Designing a minibinder against a Chloroflexota cysteine methyltransferase

A threonine on a target loop marked this site: three side chains of the starting binder gathered around it. Close by lay a glutamine, two consecutive tryptophans and a helix bearing hydrophobic residues and a glutamate.

The target was a cysteine methyltransferase from a Chloroflexota bacterium, or possibly one domain of it: MLCRLYHVRFVVSTPFAGVYAIVARIPLGKVTTYGAIARVIVVPRGARGVGWAMAHCPQTIPWWRVVSANGRITAPDAIVQEEILRGEGVPMRAVGVVHMMDAFWLPLLD

The starting design was a 90-residue minibinder: NVITDEDLAGEGGGANGPHWKRLVKLVMDEAMAKLKKKPGKEFSNEELRELVAEILRRYAPKYSPASFENALTYFHAKVKIALREWKAAQ

Structure prediction before any mutation:
């Protein structure tokens, strides 16, 4: 899996296409973390590499459904991200902090 | 692949891409211009979403259903925040 993913992404395109494919599959009302994605898609630098991929992501995928560990919203447009998540019914346990027990979605490879 | 070859071409990817920036300007300028014409009206979430959807259909008519829905989600939230901030400044 890891060698195949690495070679396919490096030969065809950037290594981040797998990250974006997972993000596109996060259900409405759910979130995942940079670390959880890094556990199923191998990119350089693990969760930091996933963060870099998200900084370059297409804005037509549900990028707002990716949060930091423990549910923290740390993206540059955090106010918009929180507004979207609340509108999707994602529970919060504090301002800018998702209630992960109820909202977490575990990414899996197809 | 939903995650696009345009990202992989390296031009205009992410939030700083010229196509996305142009779309943001067009949608936000028109939405806010229309909303500011009725400053005393309280718009429901449904009304704001439909306004944004009408505008987005004109500027992004070839988006896939998934891309359209995701863009609509973003712009609906951005308009709600912008309207709230504008009303608070009045």
């Amino acid at each position: 899996m890891l060698c195949r993913l690495y070679h396919v992404r490096f030969v065809v395109s950037t290594p981040f296409a797998g990250v974006y494919a997972i993000v596109a599959r996060i259900p409405l009302g759910k979130v995942t973390t940079y670390g959880a994605i890094a556990r199923v898609i191998v990119v350089p630098r693990g969760a930091r590499g996933v963060g870099w991929a998200m900084a370059h992501c297409p804005q037509t995928i549900p990028w707002w459904r990716v949060v930091s560990a423990n549910g923290r919203i740390t993206a540059p447009d955090a106010i918009v991200q929180e507004e979207i998540l609340r509108g999707e019914g994602v529970p919060m346990r504090a301002v800018g902090v998702v209630h992960m027990m109820d909202a977490f979605w575990l990414p899996l490879l197809d | 692949n939903v995650i696009t070859d345009e990202d992989l071409a390296g031009e205009g990817g992410g939030a700083n891409g010229p196509h996305w920036k142009r779309l943001v300007k067009l949608v936000m300028d028109e939405a806010m211009a229309k909303l500011k014409k009725k400053p005393g009206k309280e718009f429901s979430n449904e009304e704001l979403r439909e306004l944004v959807a009408e505008i987005l259909r004109r500027y992004a008519p070839k988006y896939s259903p998934a891309s359209f829905e995701n863009a609509l989600t973003y712009f609906h939230a951005k308009v709600k925040i912008a309207l709230r901030e504008w009303k608070a400044a009045q």

The binder's fourth helix supplied most of the initial interface, reaching from target Thr60 past Trp63 and Trp64 to Glu83. Nothing was tested at the bench; all structures and outcomes were computed. Each round mutated the working design, meaning the best one up to that point.

1. Ile3→Trp and Tyr63→Glu changed two binder loop residues. Ile3 had grazed target Ala17, and Tyr63 had rested on target Thr60. The variant's predicted affinity came out behind that of the starting design, which was retained. Neither new residue held a steady contact, and the binder shifted, with its Asn70 hydrogen-bonding to the backbone of target Gln59 and its Lys78 reaching target Asp77 and Val80. With two mutations and an altered pose, the cause could not be assigned.

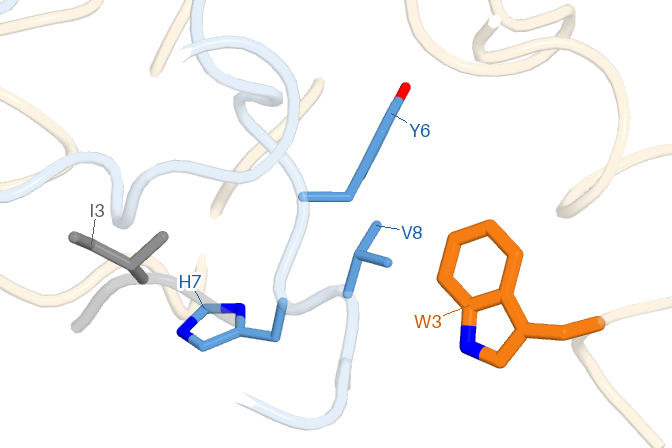
Ile3→Trp near target Tyr6, His7 and Val8, with the old binder overlaid on the new pose, the old side chain gray, the new one orange and target residues blue. Dashes in these pictures mark polar contacts in a single prediction; the text follows the consensus of the predictions, so the two can differ.

2. Lys38→Glu, in a loop, and Ala71→Leu, in the fourth helix, replaced residues with no steady target contact. Modelled binding improved, and the pair entered the working design. Glu38 stayed out of the interface, while Leu71 and binder Leu8 settled against target Thr60 and binder Ala15 eased away from target Gln59. The longer leucine plausibly filled space beside the threonine's methyl group, although it was not tested alone.

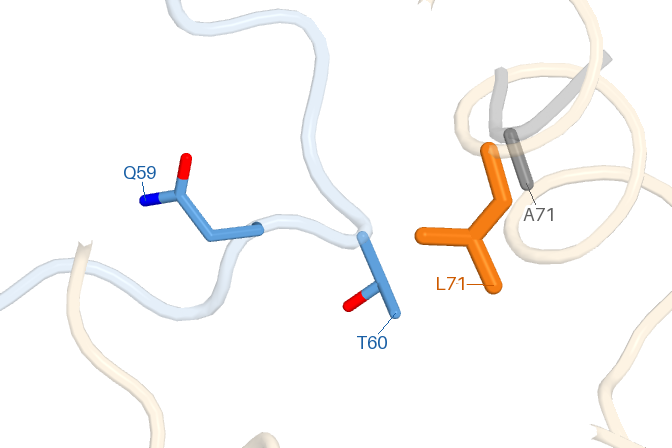
Ala71→Leu beside target Gln59 and Thr60.

3. Lys78→Leu replaced a fourth-helix lysine that formed a salt bridge with target Asp77. Weaker binding was computed, and the lysine stayed. Leu78 only brushed target Val80, and binder Thr73 lost contact with target Ile84. The mutation apparently gave up a charge pair for very little hydrophobic contact.

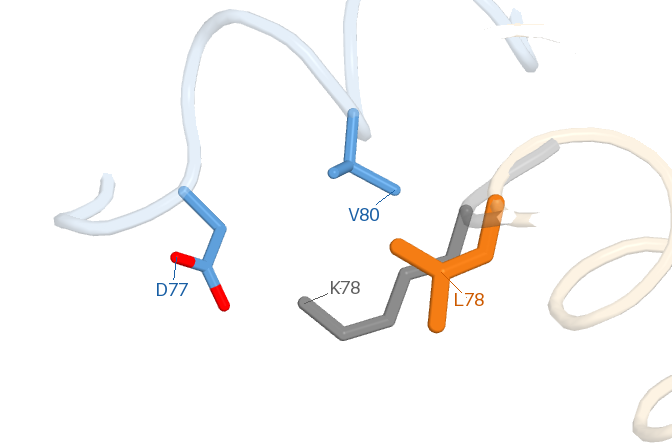
Lys78→Leu beside target Asp77 and Val80.

4. Ala15→Pro changed a loop residue that skimmed target Ala55 and Gln59, and Tyr74→Val a fourth-helix residue lying against target Trp63 and Val80. Carrying both, the binder was improved in predicted binding and became the working design. Pro15 nestled against target Ala55, His56 and Gln59, and Val74 met both tryptophans. Proline may have stiffened its loop, and compact valine may have suited the aromatic rings, but this round could not separate their contributions.

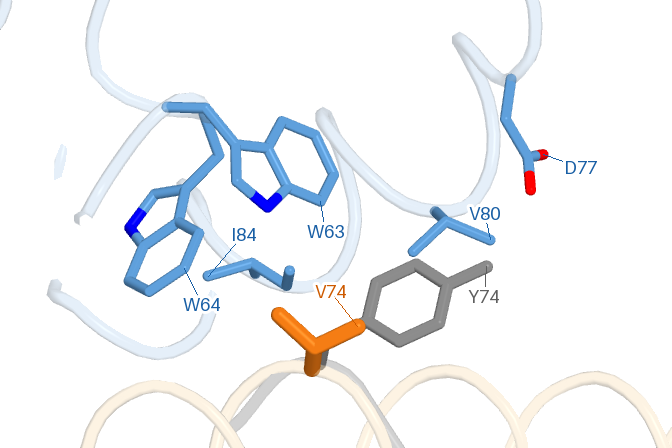
Tyr74→Val among target Trp63, Trp64, Asp77, Val80 and Ile84.

5. Tyr63→Leu replaced the loop tyrosine resting on target Thr60. According to the prediction, it made the binder better at holding the target, and it was carried forward. Leu63 had no steady target contact, but binder Gly13 gained a backbone-to-backbone hydrogen bond with target Gln59. The benefit was probably indirect, perhaps because removing the ring let the loops settle. Since Glu63 had also left Thr60, losing that contact hardly explained round 1 on its own.

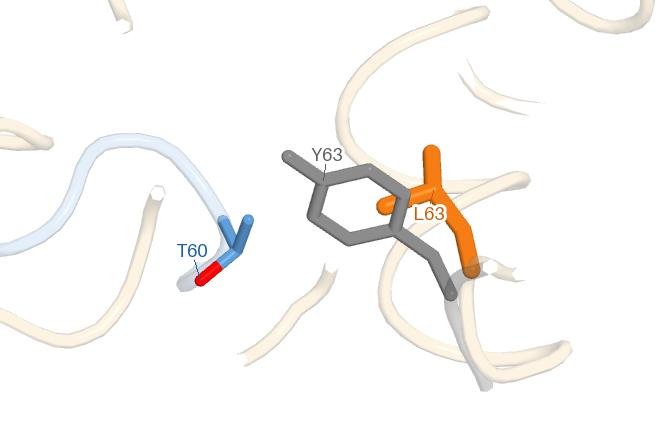
Tyr63→Leu near target Thr60.

6. Asp5→Tyr altered a first-helix residue at the fringe of target Thr60, while Val74→Ile enlarged the side chain on target Trp63 and Trp64. With these mutations, computed binding came out weaker than for the working design, and neither was kept. Tyr5 remained peripheral. Binder Ile74 and Leu71 now reached target Gln59, which lost its hydrogen bond to binder Gly13 and its contact with Pro15. Crowding around the glutamine was one possible cause.

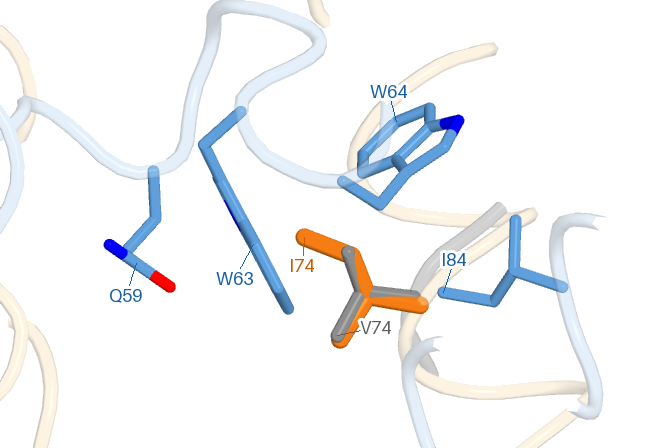
Val74→Ile among target Gln59, Trp63, Trp64 and Ile84.

7. Leu71→Phe put an aromatic ring where the fourth-helix leucine met target Thr60. Set against the working design, predicted affinity came out far behind, so leucine remained. Phe71 touched both Gln59 and Thr60 of the target, but binder Leu8 lost its hold on Thr60. The rigid ring was probably too bulky for a space that two leucines had shared.

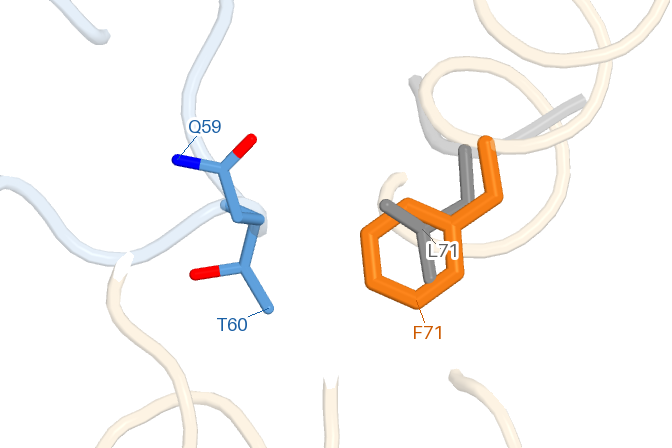
Leu71→Phe beside target Gln59 and Thr60.

8. Pro15→Glu replaced the loop proline lying against target Ala55, His56 and Gln59. Modelled binding deteriorated, and the mutation was dropped. Glu15 made none of those contacts and sat near target Asp77, another negative charge. Lost packing, repulsion and a looser loop could each have contributed.

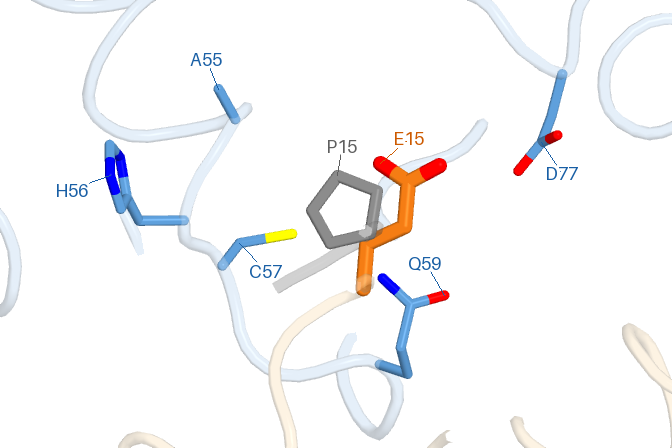
Pro15→Glu with target Ala55, His56, Cys57, Gln59 and Asp77.

9. Leu8→Tyr changed the first-helix contact with target Thr60, and Ile81→Asn the fourth-helix contact with target Ile79, Val80 and Glu83. Much weaker binding was computed, and both were discarded. Tyr8 still lay on the threonine, whereas Asn81 scarcely reached its three neighbours and binder Ala77 parted from target Glu83. Either a large ring at position 8 or a polar amide facing hydrophobic residues might have been responsible.

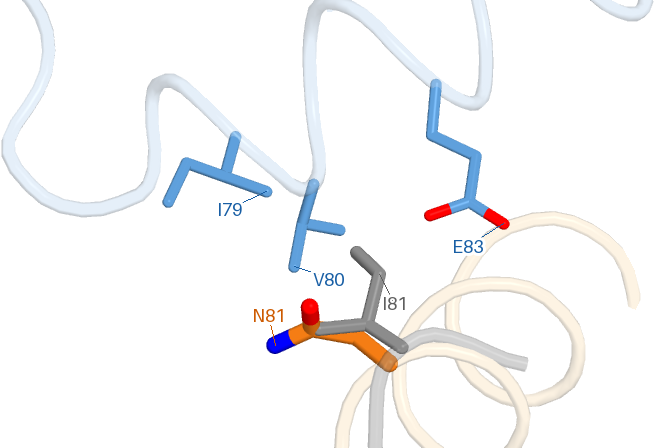
Ile81→Asn beside target Ile79, Val80 and Glu83.

10. Leu8→Lys and Ala9→Ser made two first-helix residues polar; the leucine had leaned on target Thr60 and the alanine had grazed target Pro58. Carrying them, the binder was impaired in predicted binding, and the working design stood. Neither new residue engaged the target steadily, and the hydrogen bond from binder Gly13 disappeared. A charged lysine was likely a poor substitute for leucine's nonpolar surface, though the serine could have played a part.

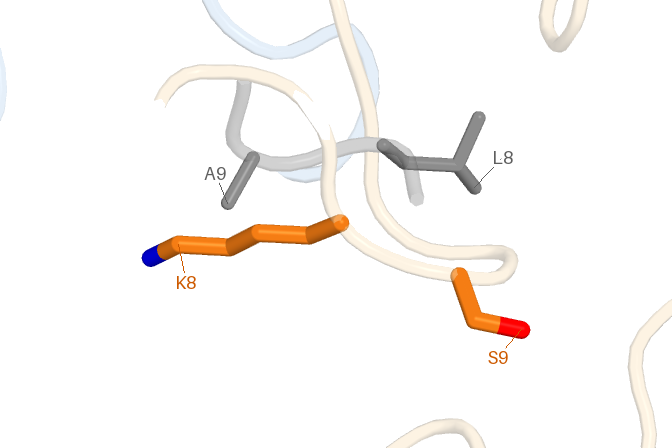
Leu8→Lys and Ala9→Ser, with the old binder overlaid on the new pose and no target residue near enough to draw.

11. Trp20→Gly removed a second-helix side chain that lay against target Gln59. According to the prediction, the binder became far worse at holding the target, so tryptophan was retained. Gly20 made no steady contact, and binder Gly13 and Pro15 both lost their interactions with Gln59. The tryptophan seemed to brace this whole arrangement, and flexible glycine may also have destabilized the helix.

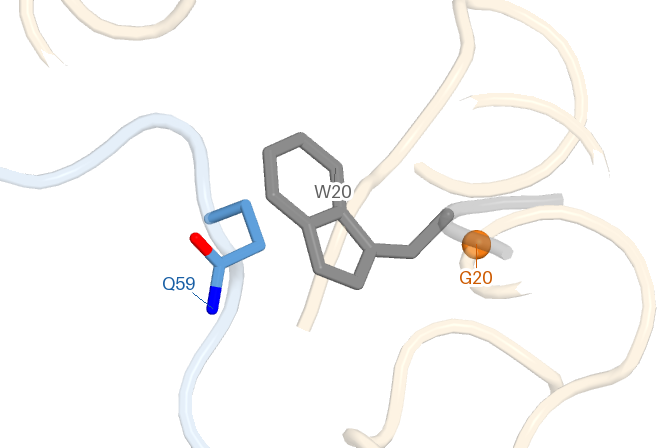
Trp20→Gly near target Gln59.

12. Ile81→Thr shortened the fourth-helix residue facing target Ile79, Val80 and Glu83. With it, computed binding came out about equal to that of the working design, which kept isoleucine. Thr81 touched all three only lightly, so close packing here appeared dispensable. The similar loosening in round 9 therefore seemed insufficient to explain that large loss, leaving Tyr8 or something particular to asparagine as candidates.

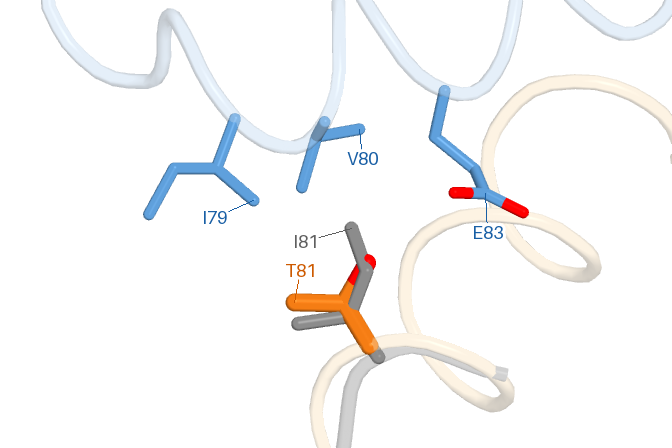
Ile81→Thr beside target Ile79, Val80 and Glu83.

13. Pro15→Met replaced the loop contact with target Ala55, His56 and Gln59, and Val74→Ile again enlarged the residue on the target's tryptophan pair. The variant's predicted affinity fell behind the working design's, and it was set aside. Met15 touched target Pro76 instead of the proline's former partners, while Ile74 added target Gln59. Losing the proline's fit would agree with round 8, but isoleucine's share remained unknown.

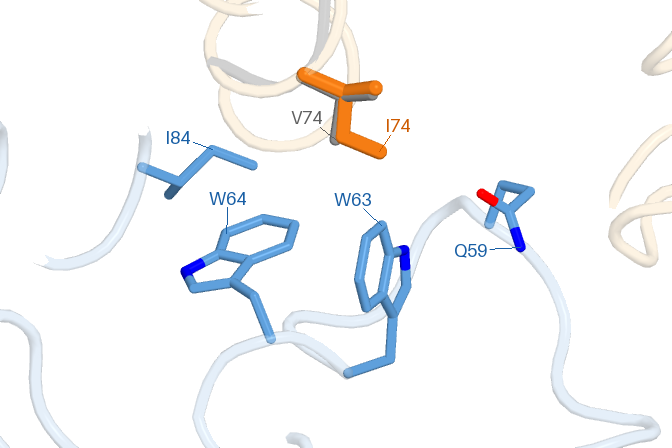
Val74→Ile with target Gln59, Trp63, Trp64 and Ile84.

14. Arg84→Gln removed a fourth-helix charge paired with target Glu83. Modelled binding held roughly steady, and the working design kept arginine. Gln84 formed no lasting target contact. The salt bridge may have been worth little because binder Lys80 also paired with that glutamate.

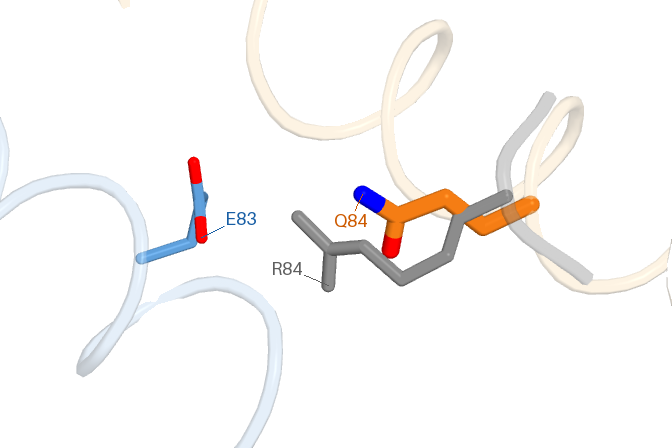
Arg84→Gln near target Glu83.

15. Leu8→Ser shrank the first-helix residue on target Thr60. Alongside it, Asn70→Leu replaced a fourth-helix residue that hydrogen-bonded to the backbone of Thr60 and touched both it and target Trp64. Far weaker binding was computed, and neither was adopted. Ser8 lost contact, while Leu70 spread over target Thr60, Ile61, Pro62 and Trp64 without the hydrogen bond. Binder Gly13 and Pro15 also let go of target Gln59. Broader hydrophobic contact apparently could not make up for these combined losses.

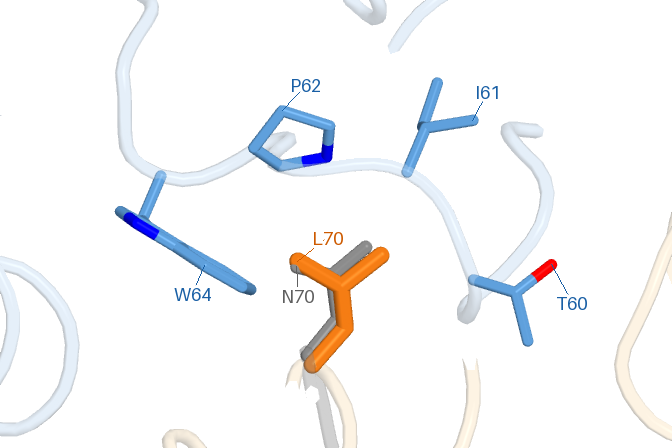
Asn70→Leu among target Thr60, Ile61, Pro62 and Trp64.

16. Ala9→Asn lengthened a first-helix residue that just reached target Pro58. Carrying it, the binder was essentially unchanged in predicted binding, and alanine stayed. Asn9 formed a hydrogen bond to target Thr60, which perhaps only repaid the cost of taking both polar groups away from water.

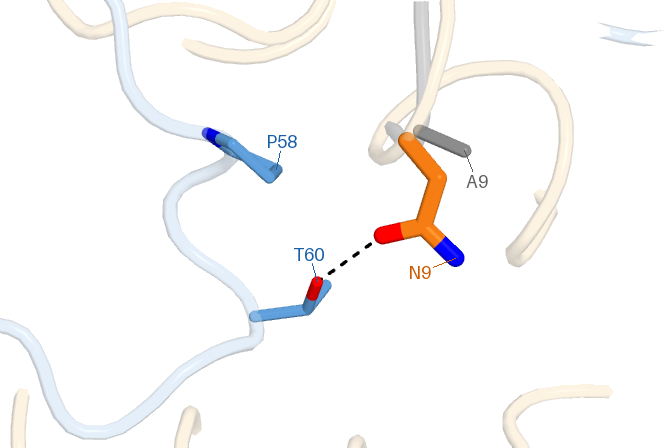
Ala9→Asn beside target Pro58 and Thr60.

The best design overall emerged from round 5 and carried Ala15→Pro, Lys38→Glu, Tyr63→Leu, Ala71→Leu and Tyr74→Val. It was predicted to bind far better than the start, and its interface was modelled with confidence.

Its sequence was: NVITDEDLAGEGGGPNGPHWKRLVKLVMDEAMAKLKKEPGKEFSNEELRELVAEILRRYAPKLSPASFENLLTVFHAKVKIALREWKAAQ

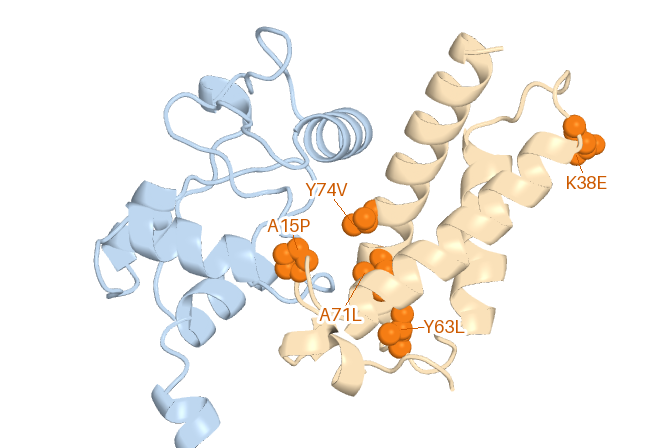
The final complex, with the target pale blue, the binder pale orange and side chains that differ from the start shown as orange spheres.

The predictions favored a close fit around target Gln59 and Thr60. At the glutamine, that meant a large tryptophan at binder position 20, proline at 15 and a backbone hydrogen bond from Gly13. At the threonine, it meant leucines at binder positions 8 and 71 and a hydrogen-bonding asparagine at 70. A compact valine at binder position 74 met the target's tryptophans, although positions 8, 70 and 74 were only ever changed alongside another. Leucine was preferred to tyrosine at binder position 63, apparently indirectly.

Toward the target helix, the predictions favored lysine over leucine at binder position 78, near target Asp77 and Val80, but tolerated threonine at binder position 81 and glutamine at 84. They argued against phenylalanine at 71, glutamate at 15 and glycine at 20, and against adding contacts at the expense of those already holding the target loop.